The target is a Streptomyces serine protease: MTRFLVLAAALALTALTAPAQAAQSALPGNWLQISVTKGDDHSSDTRGALLLCNDIPQGHARAAEACEQLRAARGDIRAVPEREGFCTLVYAPVTASARGQWNGRPVQYEQTFGNKCEMAMRTGAVFALED

The starting antibody Fv, with heavy (HC) and light (LC) chains each numbered sequentially: VH: QVQLVQSGAEVKKTGSSVKVSCKASGYTFTDYYIHWVRQAPGQALEWMGHFFPKSDTTKYNDKFKGRVTLTVDRSMSTAYMELSSLRSEDTAMYYCKTQRNSFDYWGQGTMVTVSS VL: DIVMTQSPDSLAVSLGERATINCKSSQSLYYSDEGKNLLTWYQQKPGQPPKLLIYWASNRASGVPDRFSGSGSGTDFTLTISSLQAEDVAVYYCQNLLASPYTFGQGTKVEIK

The two are predicted to dock like this:
Amino acid sequence: MTRFLVLAAALALTALTAPAQAAQSALPGNWLQISVTKGDDHSSDTRGALLLCNDIPQGHARAAEACEQLRAARGDIRAVPEREGFCTLVYAPVTASARGQWNGRPVQYEQTFGNKCEMAMRTGAVFALED
Amino acid sequence: QVQLVQSGAEVKKTGSSVKVSCKASGYTFTDYYIHWVRQAPGQALEWMGHFFPKSDTTKYNDKFKGRVTLTVDRSMSTAYMELSSLRSEDTAMYYCKTQRNSFDYWGQGTMVTVSS
Amino acid sequence: DIVMTQSPDSLAVSLGERATINCKSSQSLYYSDEGKNLLTWYQQKPGQPPKLLIYWASNRASGVPDRFSGSGSGTDFTLTISSLQAEDVAVYYCQNLLASPYTFGQGTKVEIK
Repeated sequence: MTRFLVLAAALALTALTAPAQAAQSALPGNWLQISVTKGDDHSSDTRGALLLCNDIPQGHARAAEACEQLRAARGDIRAVPEREGFCTLVYAPVTASARGQWNGRPVQYEQTFGNKCEMAMRTGAVFALED
Repeated sequence: QVQLVQSGAEVKKTGSSVKVSCKASGYTFTDYYIHWVRQAPGQALEWMGHFFPKSDTTKYNDKFKGRVTLTVDRSMSTAYMELSSLRSEDTAMYYCKTQRNSFDYWGQGTMVTVSS
Repeated sequence: DIVMTQSPDSLAVSLGERATINCKSSQSLYYSDEGKNLLTWYQQKPGQPPKLLIYWASNRASGVPDRFSGSGSGTDFTLTISSLQAEDVAVYYCQNLLASPYTFGQGTKVEIK
């Protein structure tokens, strides 16, 4: 009398780990790999730094100012307010580039400026790298 | 052949705005600064500001800050200068010009006449 | 702002004679990074836009006759027309390119005596 159905649903409680999830940086928070290249094309004269804005600002001599400007712009370099200043009209192009993360969002930036003075006016201290 | 062709003459009342266009041809529009320079009748040249299309950067003469706006349309290779809150002393010939070292070309000018 | 002051305001010169126009800036226009004085000279004929004559204080623009020369450095600059021609009747302007606003001198009117 009475076979009871013993089929407990096999809850395969295998923790389904997402395979190869996000090959993106595992570093949380606010950081940018920045560079400044002199010249019109790919030049050997490139300076770079890792700008860290998570806790103590690090990366270059003006990192504290750069991180404050980026935080006010919510990590968007294009939203950094134009600074007041006087620039020469000499054409000496520089290319600013940045790649990283801000509050979990990827950041990608590349812009060529007519000279270093105009780069500084448009981007504040973000690309204030020493030669 | 490099050309900068500006929009036609304008007659405006005080307190209104004017927008002058400058269509560029014969060179790569994004590689050169576009400047705006004005000249009141019988007077000296006065630099108003510039736009660098490659970087979307602007610089204004503080004399005009808050009244002048410079923009470009890259698809049409055209620069624009808008001057607001017009006064009688804004009556002038308005020029656009290119600038990069010795590369220096001017539009034909746009006469803007402001009367009350 | 860099103030650009030209002298004289007006100049009358006989055909074939030398015309000399001075431009003084309120601060040096020497840009040491490039070793250049960032001063430009323009010619403006009646009813025409300005035309570039001299850049970096002393370099003649393409197509400008040899009778035009620029000289000077720092705060003091000179435009010289070695032998005035009838077509040289114009207003001449210097301009600062060192720092915005890129100011012009008030102009010097050159006439035939």

All structures here are computer models, and the effects on binding are predicted from them rather than measured.

## Mutant 1: LC L97F

LC Leu97 in CDR-L3 rests against target Leu89 and shares a backbone hydrogen bond with it. Going by the prediction, L97F probably leaves the binder holding the target more tightly, so it is carried forward.

Phe keeps both interactions and may fill the space beside Leu89 better. Elsewhere, HC Asn101 and Ser55 gain hydrogen bonds to target Tyr91 and Arg122 respectively, while HC Tyr33 and Gln99 ease off Leu89 and HC Lys65 loses a salt bridge. Some of the benefit may come from this wider resettling.

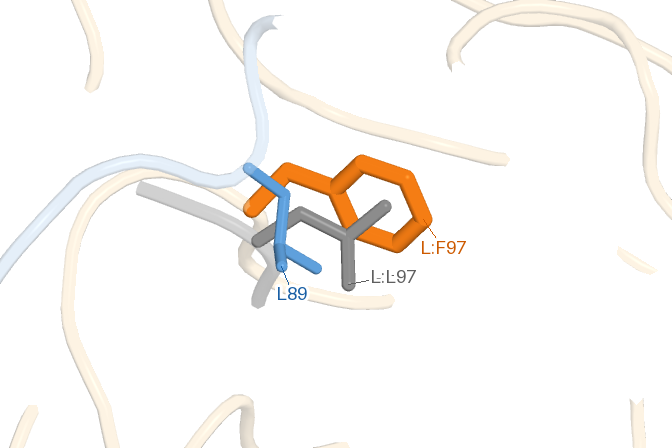
LC L97F beside target Leu89, with the old side chain gray, the new one orange and the target blue. These views use one predicted model apiece and draw its polar contacts as dashes; only those that persist from model to model count as bonds in the text.

## Mutant 2: HC Q99R

HC Gln99 in CDR-H3 only grazes target Leu89. Q99R seems to diminish predicted affinity sharply. The model cannot place this binder reliably, so there are no new contacts to read. A long, charged side chain may simply fit badly beside a hydrophobic leucine.

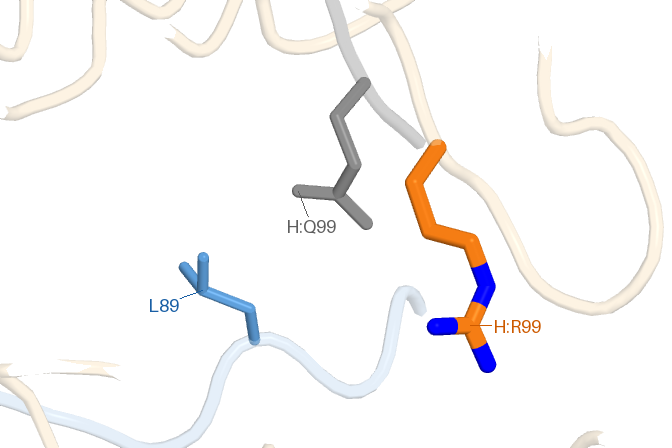
HC Q99R near target Leu89.

## Mutant 3: HC Y33W

HC Tyr33 in CDR-H1 lies against target Glu118 and hydrogen-bonds to it. The Y33W variant brings no predicted gain or loss, so Tyr stays.

Trp keeps the hydrogen bond and spreads over target Leu89, Val90, Tyr91 and Gly114. However, LC Asp33 loses its salt bridge to target Lys116, which may offset the extra packing.

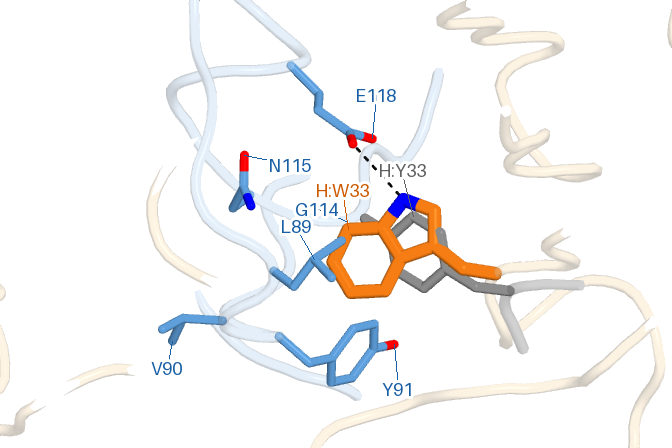
HC Y33W among target Leu89, Val90, Tyr91, Gly114, Asn115 and Glu118.

## Mutant 4: LC Y31F

LC Tyr31 in CDR-L1 covers target Thr88 and Val90. Y31F is expected to leave binding about as tight as before, and it is not adopted. Phe covers the same residues, suggesting that the ring does the work and the hydroxyl adds little.

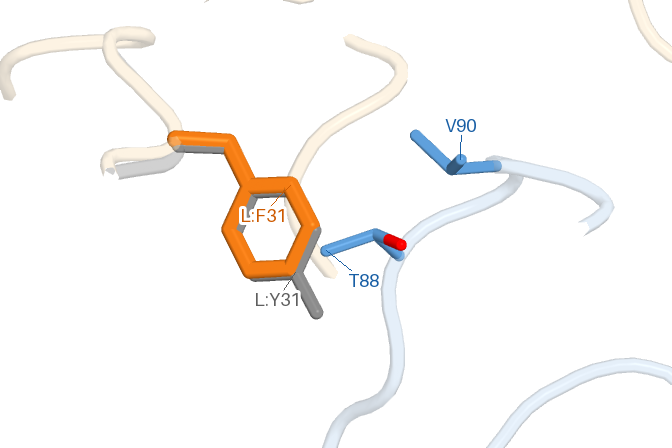
LC Y31F beside target Thr88 and Val90.

## Mutant 5: LC F97I+Y102W

In CDR-L3, LC Phe97 and Tyr102 both touch target Leu89, and they hydrogen-bond to the target backbone at Leu89 and Cys87 respectively. F97I+Y102W appears to cut computed affinity severely.

No trustworthy arrangement of the complex emerges. Trp may crowd the site and branched Ile may fit poorly, but this mutant alone cannot separate the two.

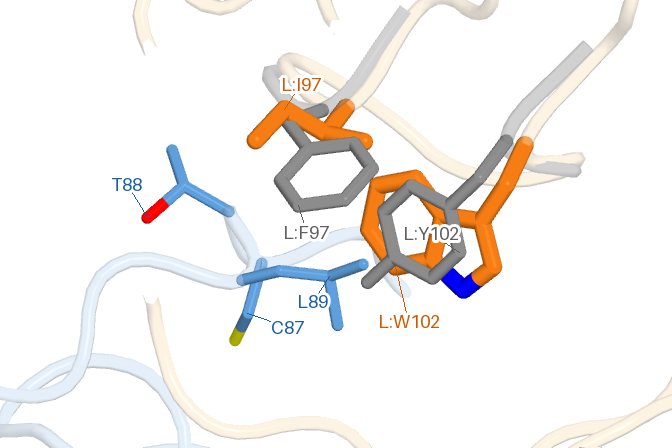
LC F97I+Y102W around target Cys87, Thr88 and Leu89.

## Mutant 6: HC R100H

HC Arg100 in CDR-H3 leans on target Tyr91. The R100H variant is one to drop, with far weaker predicted binding than the best design so far.

His still touches Tyr91, and HC Gln99 even gains packing and a hydrogen bond with target Leu89. The contacts do not explain this loss.

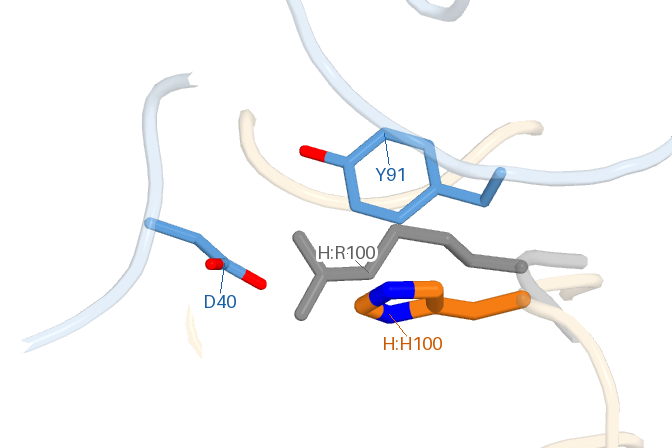
HC R100H with target Asp40 and Tyr91.

## Mutant 7: LC F97I+Y102F

These changes again replace LC Phe97 and Tyr102, both against target Leu89, with the tyrosine also bonded to the backbone of target Cys87. In the model, F97I+Y102F leaves the binder holding less tightly.

Both new residues still touch Leu89, and Ile keeps the backbone bond, but Phe lacks a hydroxyl and the Cys87 bond disappears. That is a plausible cost, though Ile may contribute. Since mutant 5 also carries Ile, Phe looks better tolerated than Trp at LC 102.

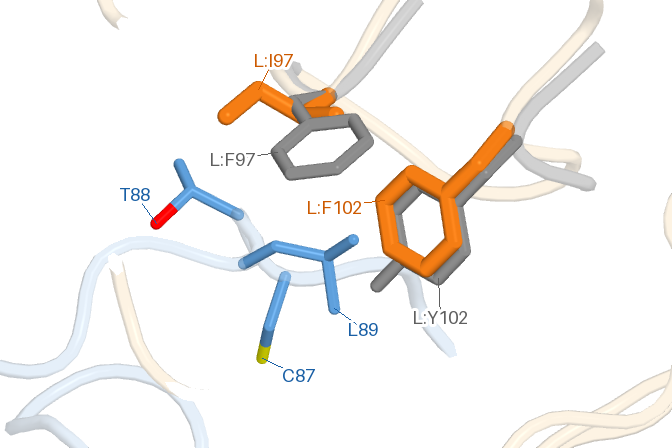
LC F97I+Y102F around target Cys87, Thr88 and Leu89.

## Mutant 8: LC Y31L

This change swaps the LC Tyr31 ring, which spans target Thr88 and Val90, for an aliphatic side chain. Y31L seems to lower predicted affinity.

Leu retains only the Thr88 contact, and the salt bridge from LC Asp33 to target Lys116 also goes. Given that Phe is tolerated, the position probably needs the reach of a large, flat ring.

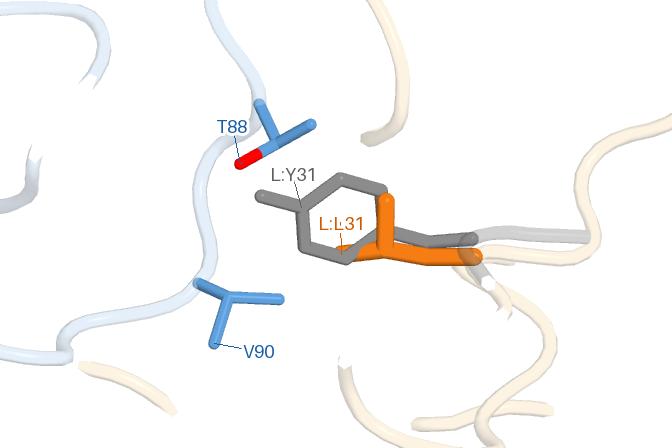
LC Y31L beside target Thr88 and Val90.

## Mutant 9: HC T57S+R100G

HC Thr57 in CDR-H2 hydrogen-bonds to target Arg122, while HC Arg100 sits against target Tyr91. The T57S+R100G variant is a keeper: it is predicted to bind better and becomes the best design so far.

Ser only brushes target Glu118 and Arg122, and Gly hardly reaches Tyr91. Instead, HC Tyr32 and Tyr33 close against Tyr91 and HC Asp31 bonds to it through the backbone, although LC Leu98 loses its backbone bond to target Thr88. Gly may make room for CDR-H1 in a way His cannot, but neither change is tested alone.

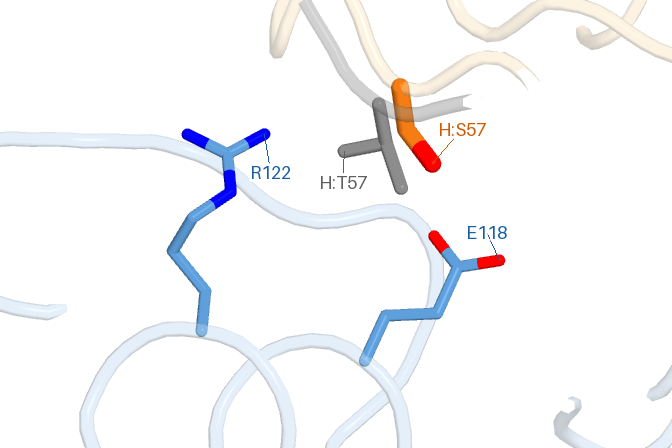
HC T57S near target Glu118 and Arg122.

## Mutant 10: HC N101K + LC Y31H

HC Asn101 in CDR-H3 touches target Tyr91 and hydrogen-bonds to its backbone, and LC Tyr31 covers target Thr88 and Val90. Together, N101K+Y31H is predicted to leave binding much weaker.

Lys loses the hydrogen bond and most of the contact, the smaller His ring misses Val90, and HC Lys59 comes off target Phe86. Either change, or both, could be responsible.

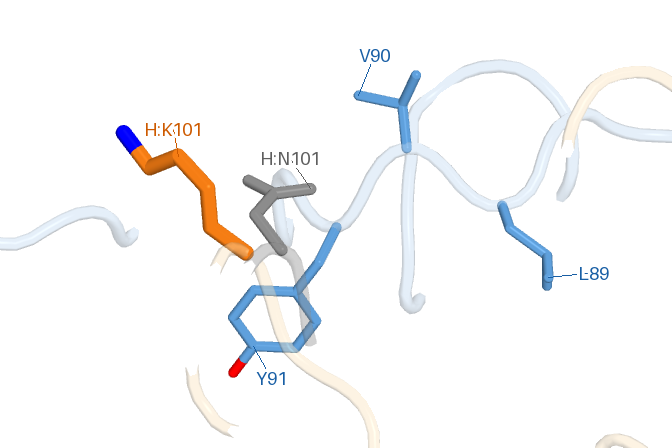
HC N101K near target Leu89, Val90 and Tyr91.

## Mutant 11: LC F97L

This change restores the starting residue where LC Phe97 meets target Leu89. F97L seems to reduce modelled affinity, in agreement with mutant 1.

Leu keeps the packing and the backbone bond, while LC Leu98 gains contact with target Thr88 and HC Lys59 loses target Phe86. Phe's advantage is presumably a fuller fit against the same partner.

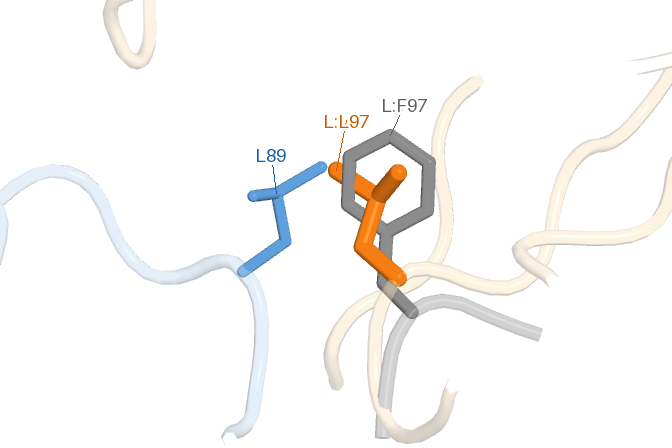
LC F97L beside target Leu89.

## Mutant 12: LC E34Y

LC Glu34 in CDR-L1 touches target Val90. The E34Y variant comes out about even in predicted binding and is set aside. Tyr keeps Val90 and also reaches target Ala92, so extra contact here appears to be worth little.

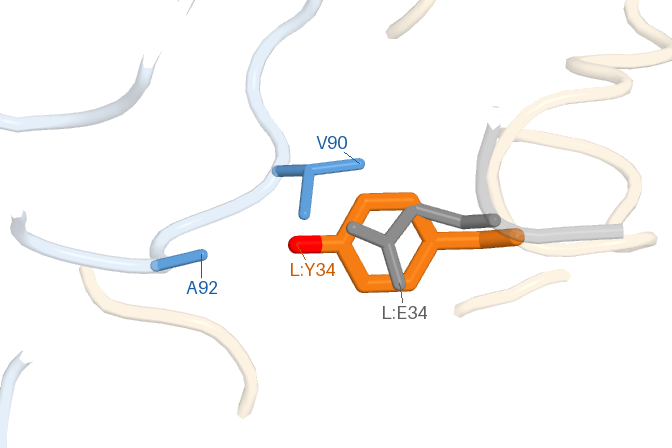
LC E34Y beside target Val90 and Ala92.

## Mutant 13: HC H50D

HC His50 in CDR-H2 makes only glancing contact with target Leu89 and Glu118. H50D probably loosens binding, according to the model.

Asp still skims Leu89. HC Lys59 switches its salt bridge from target Glu82 to Glu118 and leaves target Phe86, while HC Gln99 trades its hydrogen bond to Leu89 for packing. A negative charge near a leucine and a glutamate is likely unfavorable.

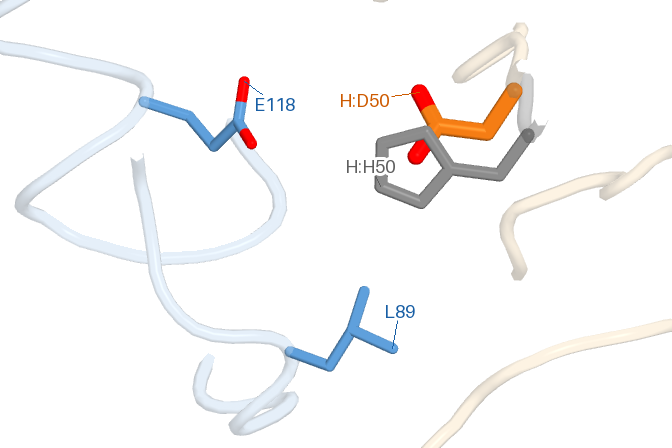
HC H50D near target Leu89 and Glu118.

## Mutant 14: HC Y33W

In the best design so far, HC Tyr33 now touches target Tyr91 and Gly114. Here Y33W seems to enhance predicted affinity, and it is carried forward.

Trp spans target Leu89, Val90, Tyr91, Gly114 and Asn115. LC Leu98 regains its backbone bond to target Thr88 and LC Ala99 meets target Phe86, though HC Lys54 and Gln99 lose hydrogen bonds. The same change is neutral in mutant 3, so T57S+R100G apparently creates a setting in which the larger ring pays off.

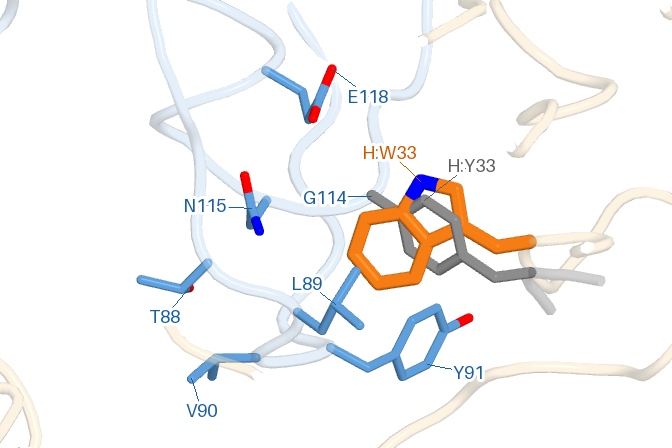
HC Y33W among target Thr88 to Tyr91, Gly114, Asn115 and Glu118.

## Mutant 15: LC E34Y+A99S

LC Glu34 touches target Val90, and LC Ala99 in CDR-L3 touches target Phe86. The E34Y+A99S variant is predicted to be neither better nor worse, and it is not kept. Both new residues have the same partners as before, which probably explains the tie.

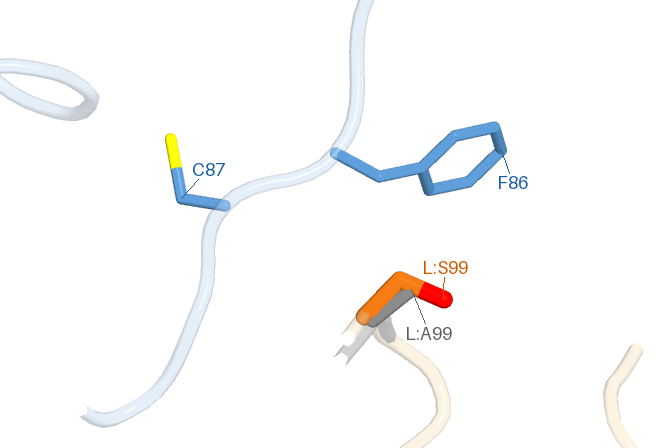
LC A99S beside target Phe86 and Cys87.

## Mutant 16: HC F52R + LC F97T

HC Phe52 in CDR-H2 lies along target Thr112, Phe113 and Gly114, where a strand runs into a loop, and LC Phe97 holds target Leu89. F52R+F97T is expected to leave binding far weaker.

The modelled complex is too uncertain to give contacts. Replacing both rings with charged or polar side chains probably removes important packing, but the blame cannot be divided.

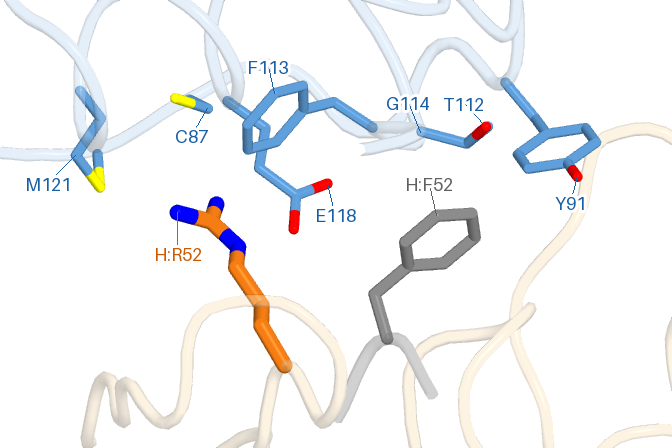
HC F52R with target residues including Thr112, Phe113, Gly114 and Glu118.

## What this target wants

The best design overall carries HC Y33W+T57S+R100G and LC L97F. It has a confidently modelled interface and is predicted to bind far better than the start.

Its sequence is: VH: QVQLVQSGAEVKKTGSSVKVSCKASGYTFTDYWIHWVRQAPGQALEWMGHFFPKSDSTKYNDKFKGRVTLTVDRSMSTAYMELSSLRSEDTAMYYCKTQGNSFDYWGQGTMVTVSS VL: DIVMTQSPDSLAVSLGERATINCKSSQSLYYSDEGKNLLTWYQQKPGQPPKLLIYWASNRASGVPDRFSGSGSGTDFTLTISSLQAEDVAVYYCQNFLASPYTFGQGTKVEIK

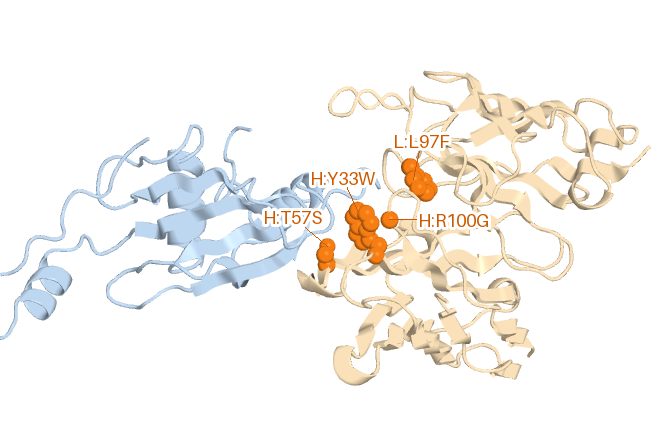
The final complex, with the target pale blue, the binder pale orange and the changed side chains as orange spheres.

The predictions favor aromatic packing around the target loop from Phe86 to Tyr91, especially Leu89. That means Phe at LC 97, Tyr or Phe at LC 31, and Trp at HC 33 once the small HC Ser57 and Gly100 are in place. HC Phe52 extends the packing to the neighboring target strand.

They also favor keeping hydrogen bonds to that loop's backbone, from the main chain of LC 97 and 98 and from LC Tyr102 and HC Asn101. The evidence for the last two, as for HC Phe52, comes only from paired changes. LC 34 and 99 tolerate the substitutions tried.

The models argue against Arg at HC 99, Asp at HC 50, His at HC 100 and Leu at LC 31 or 97. Added contact alone does not reliably improve predicted binding, and a neutral change can be worth revisiting after its surroundings change.